# Changing a minibinder against a Micromonospora zinc ribbon domain-containing protein

Target sequence: MLRTLLWCGPCDLPMHPNPSRGQRTYKCGQGCRRGALPAEAVEAVTWTAAERRATLAAIRPPYRKSVLEQLLARVVVNSEAPDDLRFIWRT

Starting binder sequence: MPKIKATLYDKKDNELFSKEKEIEFKNVLHFQILSEGKYEVLFMLRREGDKFSGKIIKKSDENISYLDVEIFDNGKIHRVRVQ

Co-folded model of the target and the binder:
Amino acid sequence: MLRTLLWCGPCDLPMHPNPSRGQRTYKCGQGCRRGALPAEAVEAVTWTAAERRATLAAIRPPYRKSVLEQLLARVVVNSEAPDDLRFIWRT
Amino acid sequence: MPKIKATLYDKKDNELFSKEKEIEFKNVLHFQILSEGKYEVLFMLRREGDKFSGKIIKKSDENISYLDVEIFDNGKIHRVRVQ
């Protein structure tokens, strides 16, 4: 869902999908030791922020990525906490 | 309560599907319309005062050409073509 949007703040690099032992995660691609972020958690926080930013009606899960790409330029990860995010909105 | 009616048209101006829903929004709406078995459209509307604009974000079928959107708000009807 957040591929192309999720960004490691400290490293200033994209974060990538990284499936690990039955759990989807996002990891910084350049040795950042912040570890893997749980994908569902960071995605839920991001969707909640999108719901505060715009009115979202009848959006089914597979279409959520398209909505986020319209609303956001980046989602910047500040720490290992999946809710410690900075949102950079498109105007 | 504000209401939005969206009508889908093909390239030959035939009506494909219409959906109406009570929706209130301030500045930006993303709305997905699903017709059973055939048509899925995600579109957005932007409101700037009494001016409305919009665009199709994603559609399931190339035959979907545009939407005519009617926004019923405070006894007024605003009309926007969305492509």

Every structure and effect described here rests on a computed prediction of the interface, with nothing measured.

## Q32E, E40Q and I57T

What happens when Q32E, E40Q and I57T enter the starting binder, our first reference?

Binder Q32 hydrogen-bonds to the backbone of target A57 and R60, E40 hydrogen-bonds to target Y63, and I57 rests against target S66 and Q70. Predicted binding is greatly reduced. The mutant has no reliable placement on the target, so the contacts cannot show which change matters.

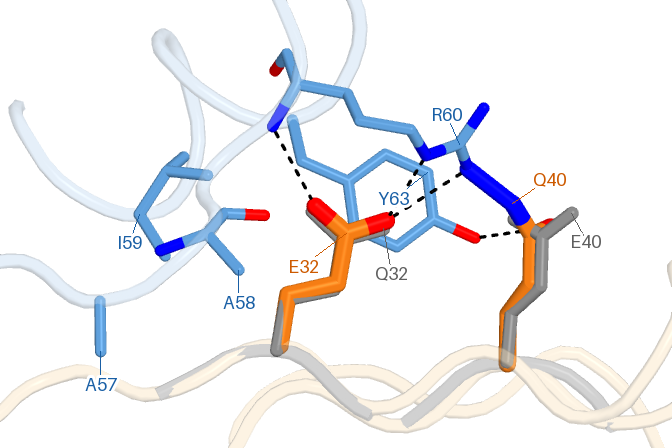
Q32E and E40Q near target A57, R60 and Y63, with old side chains gray, new ones orange and target residues blue. Here and below, any dashes link polar atoms that lie close in one sampled model; the text goes by what most predictions agree on, which may be fewer bonds.

## L29Y, F31W and E40N

How does the binder respond to L29Y, F31W and E40N?

Its L29 touches target T55, F31 touches target A57, and E40 contacts target Y63. The mutant comes out far behind in the prediction, with no dependable pose. Larger rings may crowd the target's loop, or the shorter, neutral N40 may serve Y63 poorly.

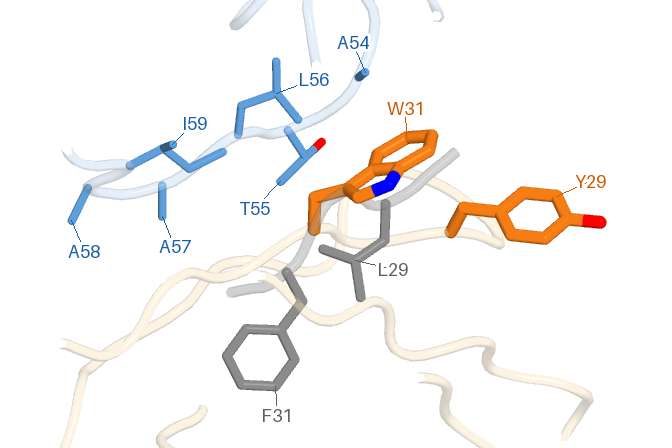
F31W and L29Y beside the target loop from A54 to I59.

## L42P, R46E and K58E

What do L42P, R46E and K58E do?

Binder L42 lies against target Y63 and V67, R46 grazes target T91, and K58 leans on Y63. The changes are predicted to diminish binding. The pose shifts, P42 loses V67 and E46 has no steady partner, although E58 adds a hydrogen bond to target S66. Lost hydrophobic contact is a plausible cause, and proline may also disturb the strand.

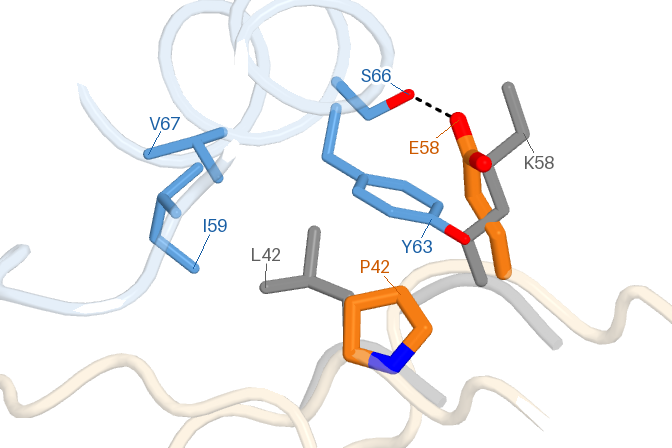
L42P and K58E with target Y63, S66 and V67.

## K5R, Q32T and E36K

What follows from K5R, Q32T and E36K?

Of these binder residues only Q32 steadily touches the target, along A57, I59, R60 and Y63. Predicted binding is improved, and this mutant becomes the reference.

T32 only brushes target I59, and R5 and K36 have no steady contacts, but the binder's strand slides by about one residue. Binder F31 now fills a largely hydrophobic pocket lined by target L56, V67, Q70 and L71, I33 meets target I59 and Y63, and L29 pairs with the backbone of target T55. This new alignment may explain the gain, though no single change can be credited.

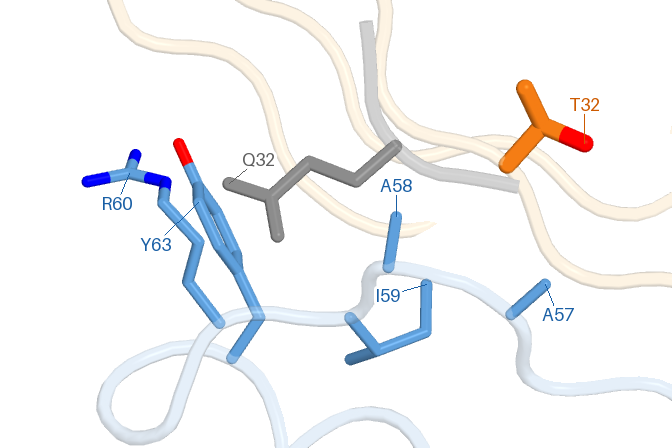
Q32T alongside target A57, I59, R60 and Y63.

## E40V, K55S and K58R

Where do E40V, K55S and K58R leave the design?

Binder E40 now forms a salt bridge with target R60 besides its hydrogen bond to Y63. Binder K55 grazes target Q70, and K58 rests on Y63. The mutant ranks lower. V40 and R58 both touch Y63, while S55 has no steady contact. Valine can make neither of the glutamate's polar bonds, and new contacts from binder I33 and S35 to R60 apparently do not compensate.

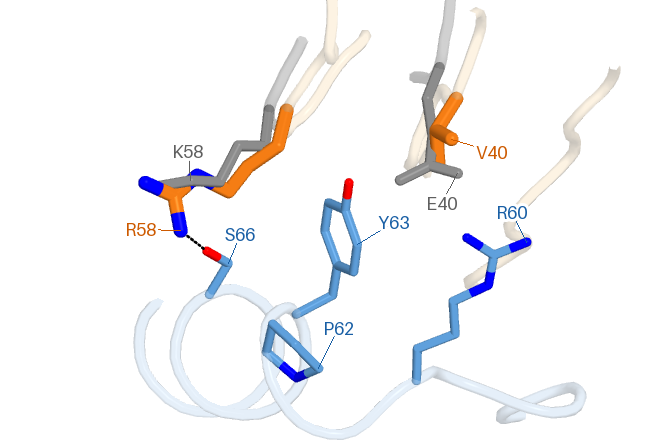
K58R and E40V near target R60, Y63 and S66.

## E24R, L42I and K58E

How does a mutant with E24R, L42I and K58E compare?

Binder E24 skims target T55, L42 contacts target Y63 and V67, and K58 touches Y63. Predicted binding is sharply reduced. R24 still skims T55, and E58 again hydrogen-bonds to target S66. I42 loses V67, as proline did, and binder I33 loses target I59. Leucine's shape may matter here as well as its hydrophobicity, although both mutants also carry K58E.

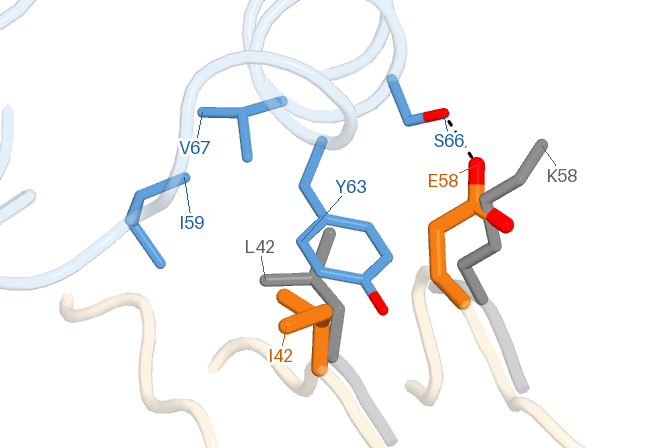
L42I and K58E beside target I59, Y63, S66 and V67.

## L29W, I33Q and E40I

What is the effect of L29W, I33Q and E40I?

Binder L29 pairs with the backbone of target T55, I33 sits against target I59 and Y63, and E40 bonds to target R60 and Y63. The mutant comes out behind in the prediction. W29 reaches target L71 and Q33 hydrogen-bonds to the backbone of target A57 and R60, but I40 only rests on Y63. Losing the glutamate's bonds, or isoleucine's hydrophobicity at 33, may outweigh the additions.

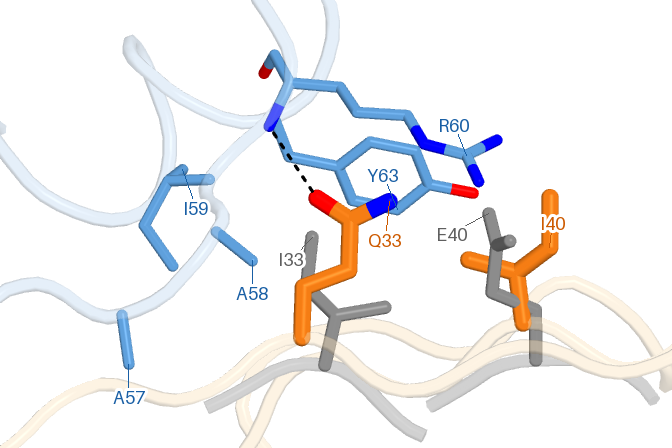
I33Q and E40I with target A57, I59, R60 and Y63.

## I33S

What does I33S do alone?

The binder's isoleucine spans target I59 and Y63. Replacing it is predicted to diminish binding. Serine retains Y63 but loses I59. With only one change involved, this is more direct evidence that the site prefers a sizeable hydrophobic side chain.

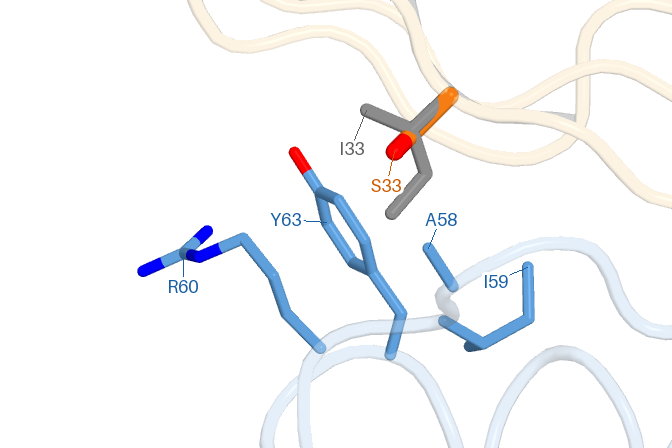
I33S next to target I59 and Y63.

## E15I, E20D and Y39N

What comes of E15I, E20D and Y39N?

None of these binder residues has a steady target contact. Predicted binding is essentially unchanged, so the reference stays. The replacements make no steady contact either. Elsewhere, binder N27 lets go of target A54 and T55, while binder E24 and F31 gain backbone hydrogen bonds, perhaps an even trade.

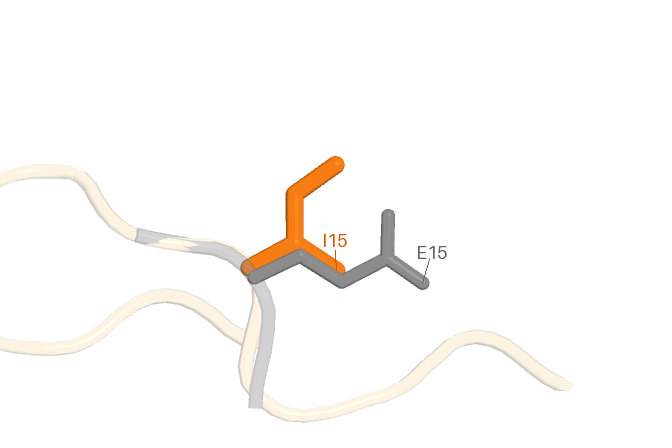
E15I, with no target residue near enough to draw.

## I33V, L42Y and K55G

How do I33V, L42Y and K55G fare?

Binder I33 and L42 share target Y63 and also touch target I59 and V67, respectively, while K55 grazes target Q70. The mutant ranks far lower and has no trustworthy pose. Shrinking one hydrophobic residue while enlarging the other may spoil the fit around Y63, and glycine could loosen its strand.

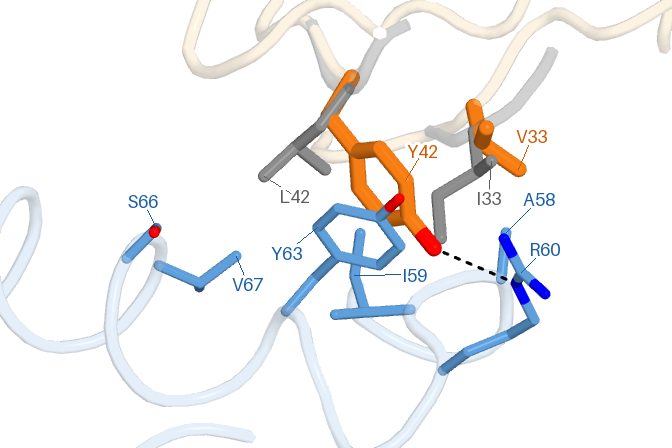
L42Y and I33V near target I59, Y63 and V67.

## N27Y, F31W and K55L

What happens with N27Y, F31W and K55L?

Binder N27 touches target A54 and hydrogen-bonds to T55, F31 occupies the target's L56 pocket, and K55 lightly touches target Q70. The changes are predicted to diminish binding greatly, and the complex is left uncertain. Tryptophan may be too bulky at 31, as both mutants carrying it lack a reliable pose, but neither tests it alone.

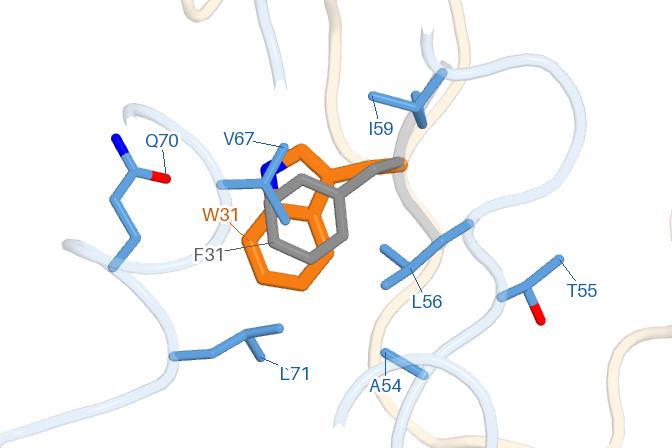
F31W at target L56, V67, Q70 and L71.

## H30F

How does H30F affect the interface?

In the reference, binder H30 touches only target T55. The change is predicted to boost binding and is carried forward.

The strand slides back toward its starting alignment. F30 takes over the pocket of target L56, V67, Q70 and L71, and its backbone pairs with target T55 and A57. Phenylalanine probably suits this site because it offers a nonpolar ring without histidine's polar nitrogens.

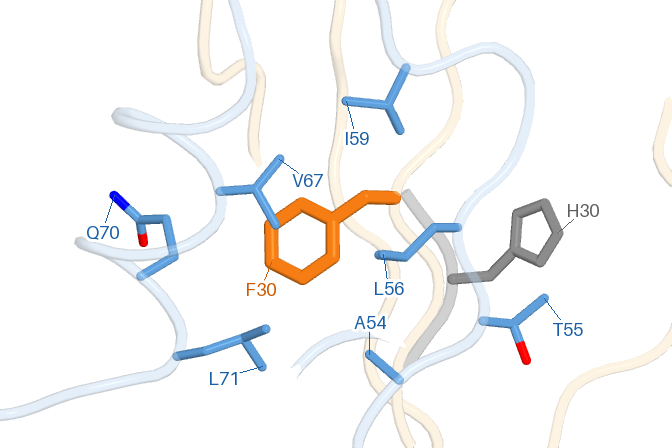
H30F with target T55, L56, V67, Q70 and L71.

## F30W, E40D and I57Q

What results from F30W, E40D and I57Q?

Binder F30 fills the pocket, E40 engages target R60 and Y63, and I57 lies on target S66 and Q70. The mutant comes out far behind in the prediction. The pose shifts, and W30 ends up outside the pocket, touching only target T55. D40 keeps both polar bonds but no longer packs against Y63, and Q57 loses S66. An oversized ring is a likely contributor.

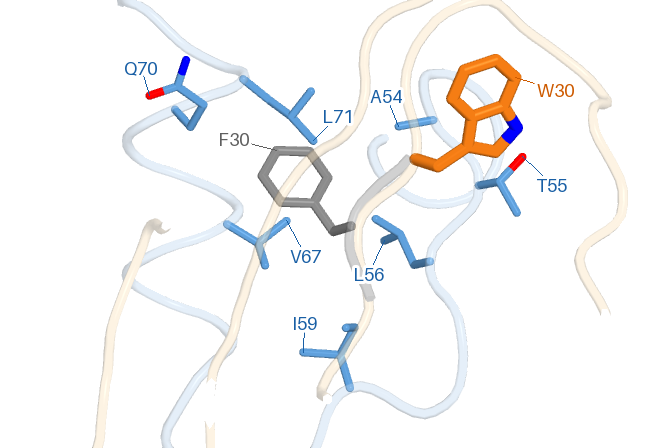
F30W near target T55, L56, V67 and L71.

## E24Q, F30M and I57V

How do E24Q, F30M and I57V compare with the reference?

Binder E24 brushes target T55, F30 sits in the pocket, and I57 touches target S66 and Q70. Predicted binding is about the same, and the changes are not kept. Q24 still brushes T55, and V57 retains only Q70, to which binder K55 gains a hydrogen bond. M30 preserves the backbone pairing and most pocket contacts, suggesting that a flexible hydrophobic side chain can substitute for the ring.

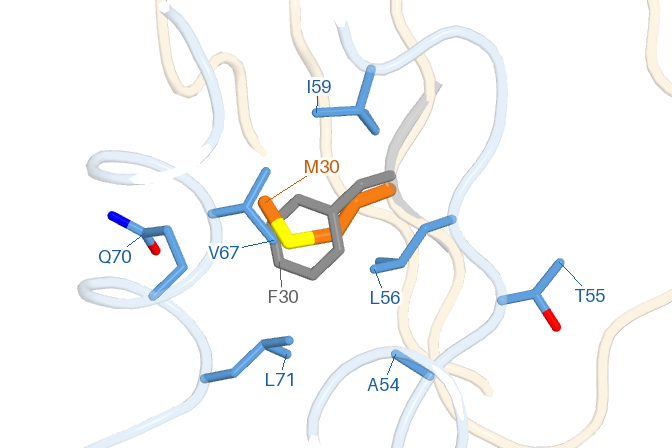
F30M among target L56, V67, Q70 and L71.

## V28G, K51S and K59P

What do V28G, K51S and K59P bring?

Binder V28 touches target A54 and pairs with the backbone of T55, while binder K51 and K59 have no steady contacts. The mutant ranks higher and becomes the reference.

None of the new residues steadily touches the target, but the pose shifts and binder F31 returns to the pocket. Binder E24 hydrogen-bonds to target T55, and K26 lies along target E51 to T55. Glycine's flexibility may let the binder's loop settle there, though its effect is not isolated.

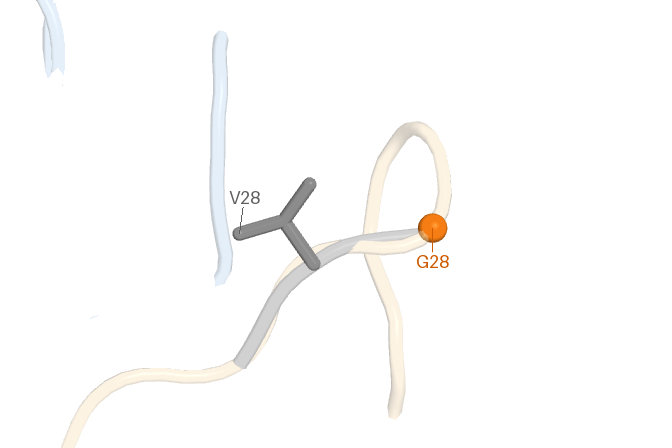
V28G, with the old binder laid onto the new pose and no target residue near enough to draw.

## K26V, N27Q and K55S

What is the effect of K26V, N27Q and K55S?

Binder K26 runs along target R52 to T55 and hydrogen-bonds to the backbone of target E51. N27 bonds to the backbone of target R53, and K55 grazes target Q70. Predicted binding is reduced. V26 loses E51 and R52, Q27 touches R53 without the hydrogen bond, and S55 has no steady contact. The loop probably depends on lysine's reach and asparagine's geometry.

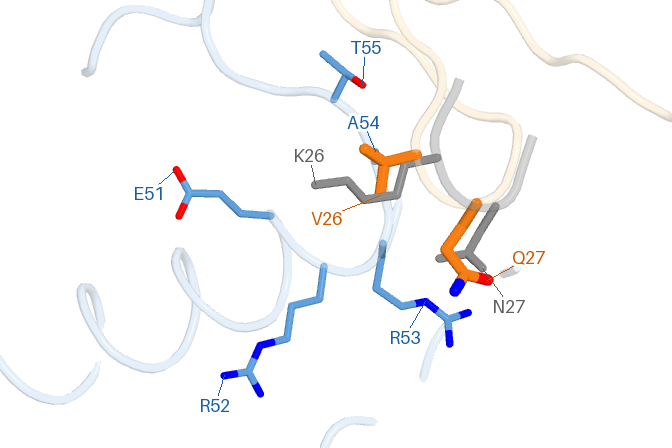
K26V and N27Q along target E51 to T55.

## The design with K5R, V28G, H30F, Q32T, E36K, K51S and K59P

These changes together give the best design, which ranks far higher than the start and has a confidently predicted interface.

Final binder sequence: MPKIRATLYDKKDNELFSKEKEIEFKNGLFFTILSKGKYEVLFMLRREGDSFSGKIIKPSDENISYLDVEIFDNGKIHRVRVQ

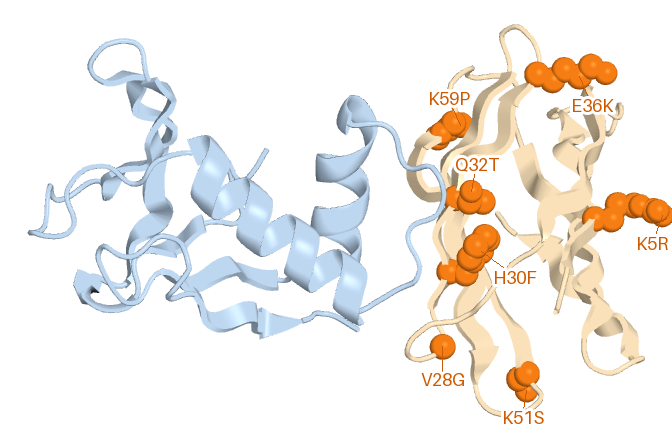
The final complex, with the target pale blue, the binder pale orange and side chains that differ from the start as orange spheres.

What does this target want from a binder?

The predictions favor a strand that pairs with the backbone of target T55 and A57 and places phenylalanine in the pocket of L56, V67, Q70 and L71. Binder F31 fills it in the final design. F30 does so in the other alignment, where methionine also appears tolerated.

Around target Y63, they favor hydrophobic I33 reaching target I59, L42 reaching target V67, and E40 bonding to both Y63 and target R60. Binder I57 covers target S66 and Q70. In the binder's loop, they favor K26 and N27 hydrogen-bonding to the target backbone, with a flexible G28 alongside.

They disfavor serine at binder position 33. Tryptophan at 30 or 31 and replacements of E40 or L42 also look best avoided, although each was tested only alongside other changes.